# A helical minibinder against the copper chaperone PCu(A)C

The starting design is an 85-residue minibinder that rests two helices against strands and loops of its target, the copper chaperone PCu(A)C from Alphaproteobacteria. Every structure here, and every gain, loss or tie, is computed rather than measured.

Target sequence: MTAMEFWHAVARKGGERFKKAVPGLAAGLVLVLLQTPSETLAHSYKLDDIAVGHVWASPPEEGAGGIAVYGPLLNRGGKSARLVGASSPLAEDVGFRISKDGEVNWLEFIELRPNKPVSLAAWREHIWLSGMRDTVEQGDSFEVILDFGGEGKLPIKVIVEDEGGH

Starting binder sequence: SKEEKIAKYEDLMYENFDKFNKLHNKLAALKAGDRSKDDLDELREIKASLDVMMQLYRIEKPDDDPDIAAEYKKASKKYRDLRAQ

Co-folded model of the target and the binder:
Amino acid sequence: MTAMEFWHAVARKGGERFKKAVPGLAAGLVLVLLQTPSETLAHSYKLDDIAVGHVWASPPEEGAGGIAVYGPLLNRGGKSARLVGASSPLAEDVGFRISKDGEVNWLEFIELRPNKPVSLAAWREHIWLSGMRDTVEQGDSFEVILDFGGEGKLPIKVIVEDEGGH
Amino acid sequence: SKEEKIAKYEDLMYENFDKFNKLHNKLAALKAGDRSKDDLDELREIKASLDVMMQLYRIEKPDDDPDIAAEYKKASKKYRDLRAQ
Repeated sequence: MTAMEFWHAVARKGGERFKKAVPGLAAGLVLVLLQTPSETLAHSYKLDDIAVGHVWASPPEEGAGGIAVYGPLLNRGGKSARLVGASSPLAEDVGFRISKDGEVNWLEFIELRPNKPVSLAAWREHIWLSGMRDTVEQGDSFEVILDFGGEGKLPIKVIVEDEGGH
Repeated sequence: SKEEKIAKYEDLMYENFDKFNKLHNKLAALKAGDRSKDDLDELREIKASLDVMMQLYRIEKPDDDPDIAAEYKKASKKYRDLRAQ
């Protein structure tokens, strides 16, 4: 069943029309994009059926002990995948945390169930870099390598930004 | 194919619009003080899912779908209005 047919079959509510996507960088080899103009802020990445959108971090707060990384993930495949690790040249350790009810706990992995979107965010699951080897400021970018286990590794570029756009 | 991937995004979005609207309508029928924290947290999760899907959808289909864009705008307004109460 296509979304066009589904949409026409939904005669009831939900909403009205308008507003459109801003085009992002499409597809192809992620590694080719070292030449991407610095003016472009839209980034996306794909590994098999896993899609990753714009990945960003807040500027580090003094005394925070690390940097949180946020962004959208979606497994478009038919079987679950797991984000089982991550690394960065800028950090001694990269892990996963979950925030819930004012408490922060560590996760061994982040599960990506088929077709269930994951928004990495300060109030839920997110990536945490610690033991930072260098400082970062708003506008900087740095590499994180996401490890999906048997599915492979996906290098991504994290942009340091204000929270206002998210 | 690209058309199949776009159709899957659209299907996912309509499923989540339905979930969002059902839970929103339940919450909107209650006074703010009667709304459970669990339901409000779930609505936040569904809204976040819509935000993820909309960003990724627009990457795949930059010319957008006016019906989906309208649904998303309405869900966003419903969420903002409810959370402001």

Helix 2 supplies most of the interface. Its Arg44, Glu45 and Ala48 gather around the target's Trp123, while its Ser49, Val52 and Met53 meet the target's Pro117. Farther along, its Gln55 hydrogen-bonds to the target's backbone. Helix 1 lies beside the target's Leu74, Arg76 and Asn115.

Each round compares a variant with the current lead, initially this design.

## Round 1: Q55Y

The binder's Gln55 hydrogen-bonds to the backbone of the target's His54 and rests against that residue and Pro72. With tyrosine here, the design is far inferior by the score and is set aside. No reliable binding pose emerges. A rigid aromatic ring probably cannot reproduce the geometry of the glutamine amide.

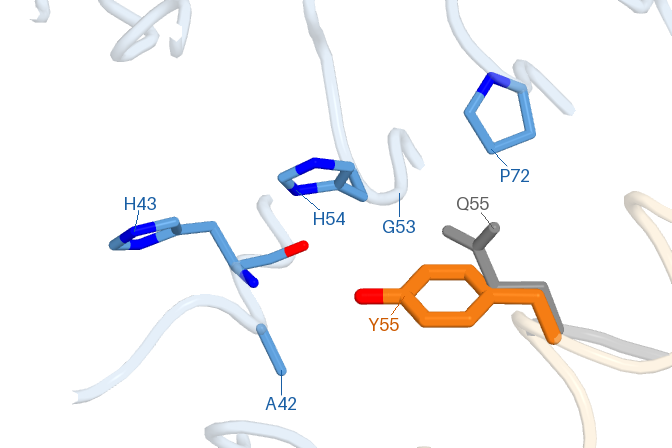
Q55Y overlaid on the earlier pose, with the old side chain gray, the new one orange, and target Ala42, His43, Gly53, His54 and Pro72 blue. In every panel, a dashed line is a polar contact in that particular model; the discussion ignores those that don't recur across predictions.

## Round 2: A48H+S49M

Two small residues of helix 2 grow: Ala48, which touches the target's Trp123, and Ser49, which touches its Pro117. By the score the pair is far inferior, so the start remains the lead. The variant cannot be placed on the target with confidence. Crowding is plausible, though neither change can be blamed individually.

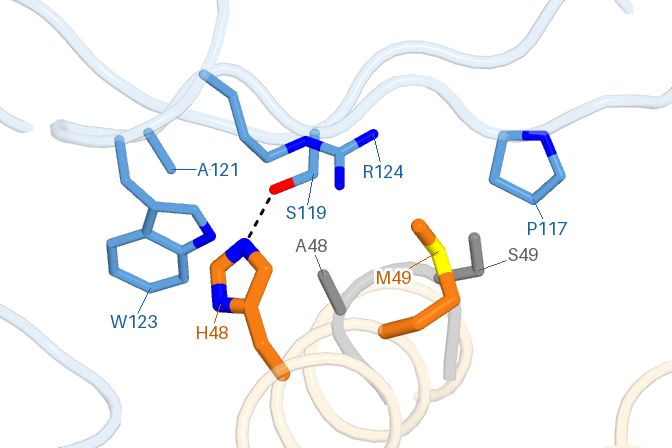
A48H+S49M with target Pro117, Ser119, Ala121, Trp123 and Arg124.

## Round 3: D64P

Asp64 lies in a binder loop and makes no lasting contact with the target. The proline variant is superior by the score and becomes the current lead.

Pro64 has no stable partner either, but the binder shifts: its Lys8 gains a hydrogen bond to the target's Asn115, and its Tyr9 leaves the target's Arg76. Proline restricts the backbone, so it may act indirectly by stiffening the loop.

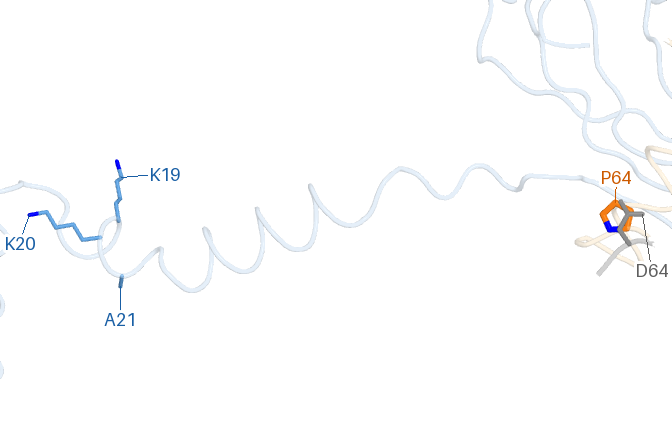
D64P with target Lys19, Lys20 and Ala21.

## Round 4: S49Y

The binder's Ser49, against the target's Pro117, now changes alone, to tyrosine. The result is far inferior by the score and is not kept. The model finds no dependable pose, suggesting that the ring needs more room than this close approach allows.

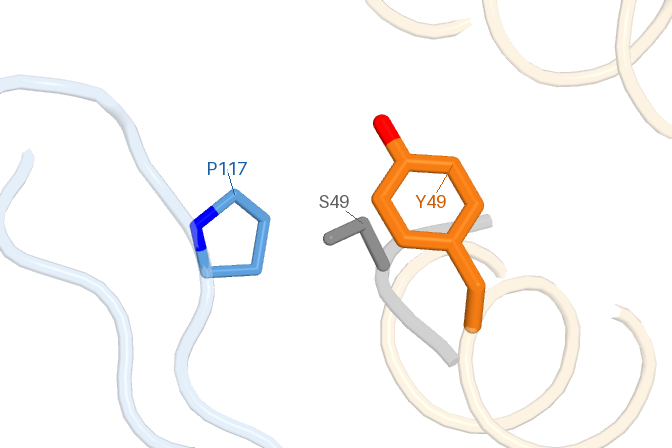
S49Y beside target Pro117.

## Round 5: K5P

Lys5 in helix 1 holds its positive charge near two others, the target's Lys46 and Arg76. Replacing it with proline gives a design far inferior by the score, and the lead stands.

Pro5 only grazes Arg76, and the binder's Lys8 loses its hydrogen bonds to the target's Asn115 and Arg76 backbone. Proline lacks the backbone hydrogen used in helical bonding, so local distortion may outweigh any relief from repulsion.

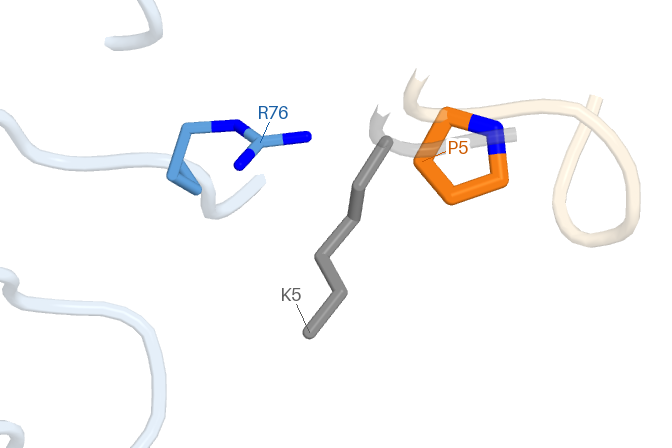
K5P beside target Arg76, with the old binder overlaid on the new pose.

## Round 6: K37L+Q55M

Two polar residues of helix 2 become hydrophobic. Lys37 forms a salt bridge with the target's Asp101, and Gln55 bonds to the backbone of its His54. This variant is far inferior by the score and is dropped. Its placement is uncertain. Neither new side chain can make the old polar interaction, but this round cannot separate their effects.

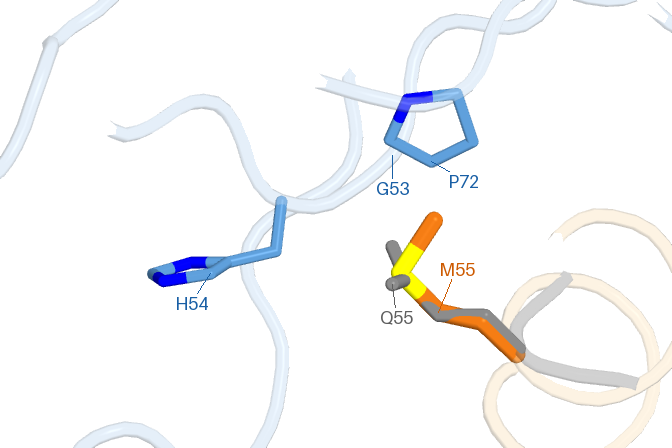
The Q55M change overlaid on the earlier pose, with target Gly53, His54 and Pro72.

## Round 7: Y9F

Tyr9 of helix 1 leans on the target's Leu74, and phenylalanine removes only its hydroxyl. The two designs are about level by the score, so tyrosine stays.

In a shifted pose, Phe9 touches both Leu74 and Arg76 of the target. Arg76 gains a salt bridge with the binder's Glu60 and a hydrogen bond with its Lys5 backbone, but loses the bond to its Lys8. These exchanges may cancel, with the ring mattering more than the hydroxyl.

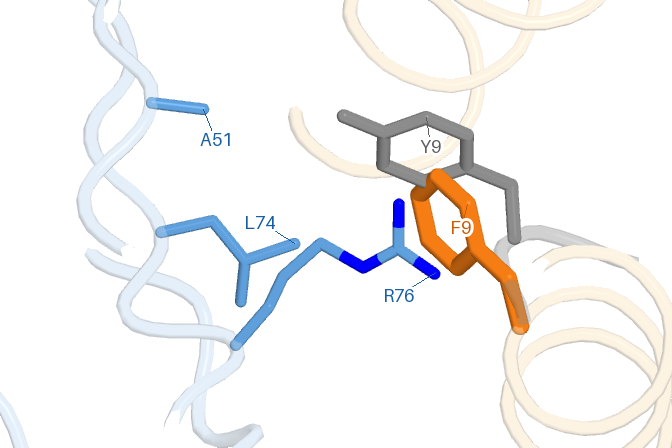
Y9F with target Ala51, Leu74 and Arg76.

## Round 8: Q55M

Methionine again replaces the binder's Gln55, partner of the target's His54 and Pro72, this time with the binder's Lys37 intact. It is far inferior by the score, and glutamine is retained.

No trustworthy pose appears, so this change alone could account for round 6. Methionine resembles glutamine in size and flexibility, which points to the amide's hydrogen bond as the feature that both methionine and tyrosine fail to supply.

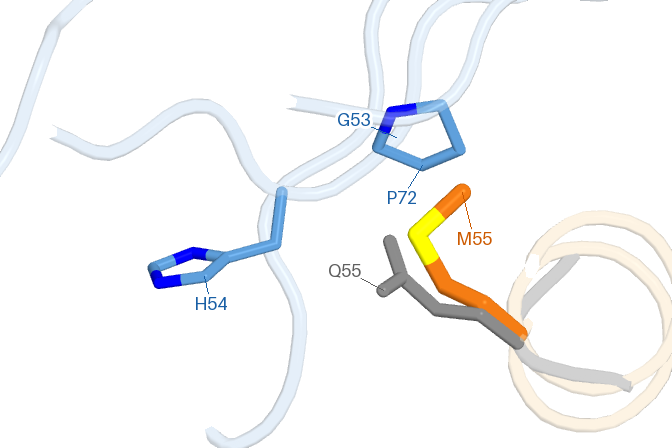
Q55M overlaid on the earlier pose, near target Gly53, His54 and Pro72.

## Round 9: K8Y

Lys8 of helix 1 hydrogen-bonds to the target's Asn115 and to the backbone of its Arg76. Tyrosine here is superior by the score and joins D64P in the current lead.

Tyr8 keeps a hydrogen bond to Asn115 and lies against both target residues. The binder's Tyr9 regains Arg76, although its Leu12 loses touch with Asn115. The likely advantage is a broad packing surface that still carries a polar group.

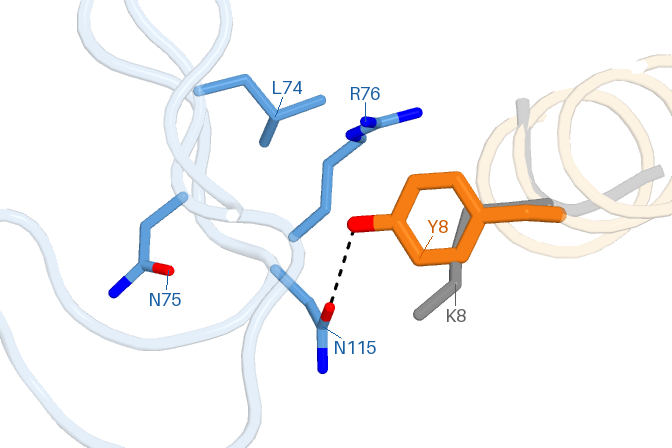
K8Y with target Leu74, Asn75, Arg76 and Asn115.

## Round 10: K5L

The binder's Lys5, still near the target's Lys46 and Arg76, becomes leucine. By the score this design is superior, and the change is carried forward.

Leu5 rests against Arg76. Both leucine and proline remove the like charge, but leucine also suits a helix and reaches the arginine, which probably explains their opposite outcomes.

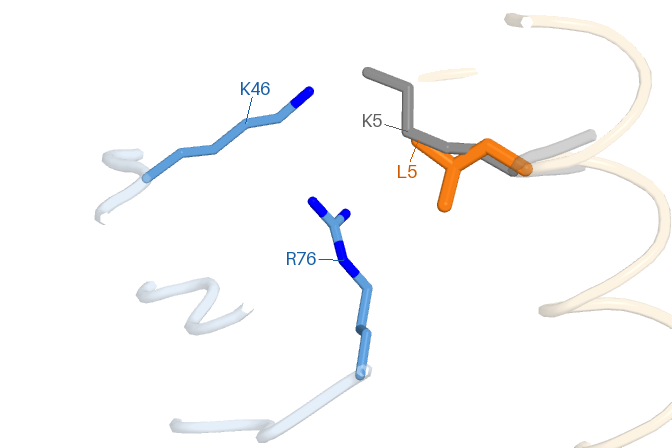
K5L with target Lys46 and Arg76.

## Round 11: M13L

Met13 in helix 1 has no persistent target contact. Exchanging it for leucine leaves the score essentially unchanged, and methionine stays. Leu13 does not engage the target either, as fits a conservative change outside the interface.

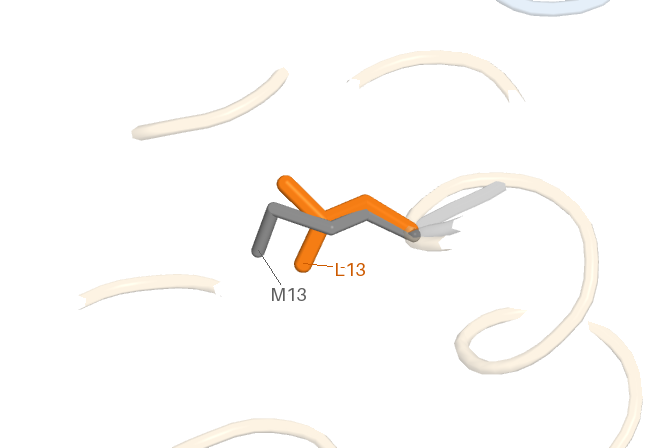
M13L, with the old binder overlaid on the new pose.

## Round 12: M53L+I59V

In helix 2, Met53 sits against the target's Pro117, while Ile59 just brushes its Ser44. With leucine and valine in their respective places, the design is superior by the score and takes the lead.

Leu53 keeps the Pro117 contact, and Val59 settles against the target's Ala42 and Ser44. The binder's Leu56 also reaches the target's Ala51, and its Leu12 returns to the target's Asn115. More compact side chains may let the helix seat closer, but the credit belongs to the pair.

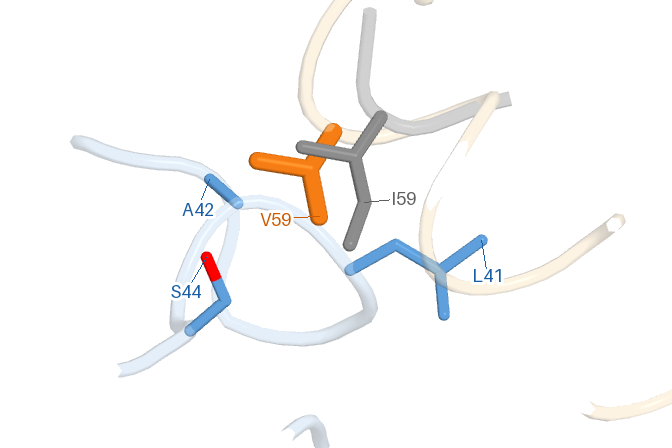
The I59V change with target Leu41, Ala42 and Ser44.

## Round 13: R58M

Arg58 lies in helix 2 without a regular partner on the target. The methionine variant is roughly equivalent by the score and is not adopted. Met58 finds no partner either, so charge here seems to matter little.

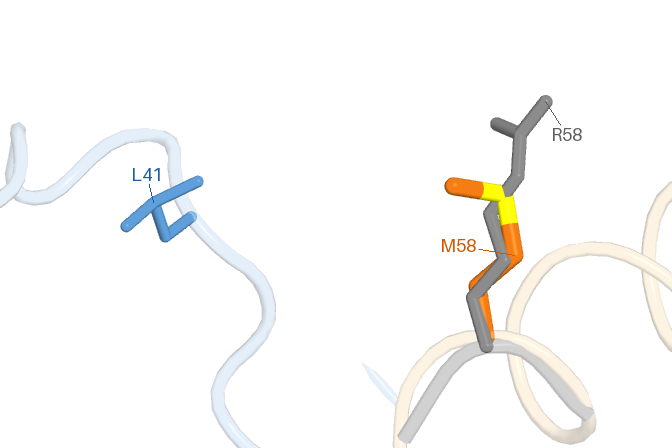
R58M with target Leu41.

## Round 14: S49W

Tryptophan replaces the binder's Ser49 at its contact with the target's Pro117. The variant is far inferior by the score, leaving the lead as it was.

Trp49 touches the target's Lys116 and Pro117 and hydrogen-bonds to the proline's backbone. Elsewhere, the binder's Tyr9 loses a hydrogen bond to the target's Arg76. These contacts hardly explain so large a drop, though fitting in the bulky ring may strain the interface.

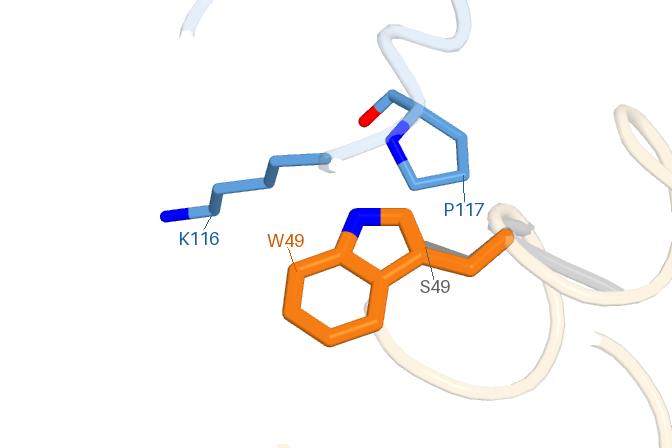
S49W with target Lys116 and Pro117, the old binder overlaid on the new pose.

## Round 15: S49Y

The change from round 4 returns in the current lead, where Ser49 still meets the target's Pro117. Once more it is far inferior by the score, and serine remains.

This time there is a pose, with Tyr49 against the target's Lys116 and Pro117. The added contacts do not explain the loss, but every variant with a larger residue here fares badly, which suggests a size limit.

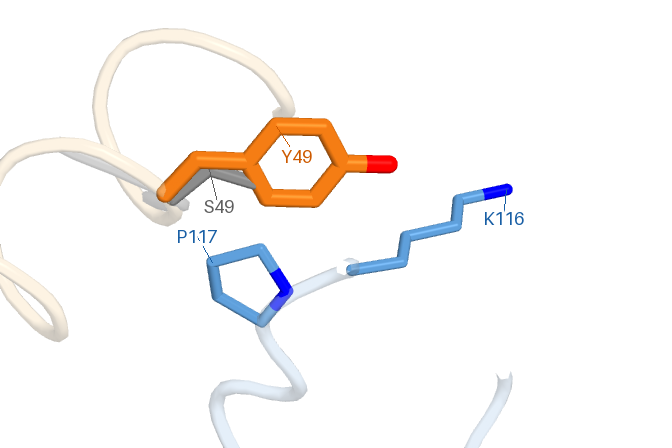
S49Y with target Lys116 and Pro117.

## The resulting design: K5L+K8Y+M53L+I59V+D64P

The best design is the lead from round 12. It is far superior to the start by the score, and its interface is predicted with confidence.

Final binder sequence: SKEELIAYYEDLMYENFDKFNKLHNKLAALKAGDRSKDDLDELREIKASLDVLMQLYRVEKPDPDPDIAAEYKKASKKYRDLRAQ

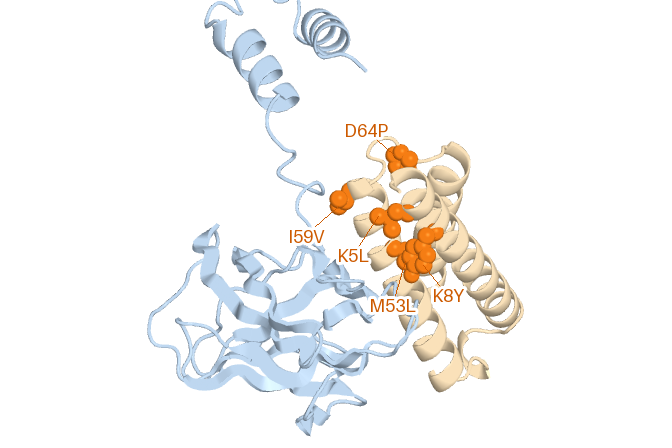
The final complex, with the target pale blue, the binder pale orange and the side chains that differ from the start as orange spheres.

## What this target wants from a binder

The predictions favor a closely fitting helix 2. Its Arg44, Glu45 and Ala48 cover the target's Trp123, and its Ser49, Val52 and Leu53 surround the target's Pro117. Its Leu56 and Val59 extend the aliphatic surface, and its Gln55 supplies an amide for the backbone of the target's His54. Modelled salt bridges join the binder's Lys37, Glu45 and Glu60 to the target's Asp101, Arg124 and Lys46, respectively, though none is tested alone.

On helix 1, the predictions favor uncharged packing around the target's Arg76: leucine at position 5, tyrosine at 8 and an aromatic ring at 9. Proline is favored at loop position 64, while binder positions 13 and 58 are indifferent to the changes tried. The predicted liabilities in the binder are bulk at 49, loss of the glutamine at 55, and proline or a positive charge at 5.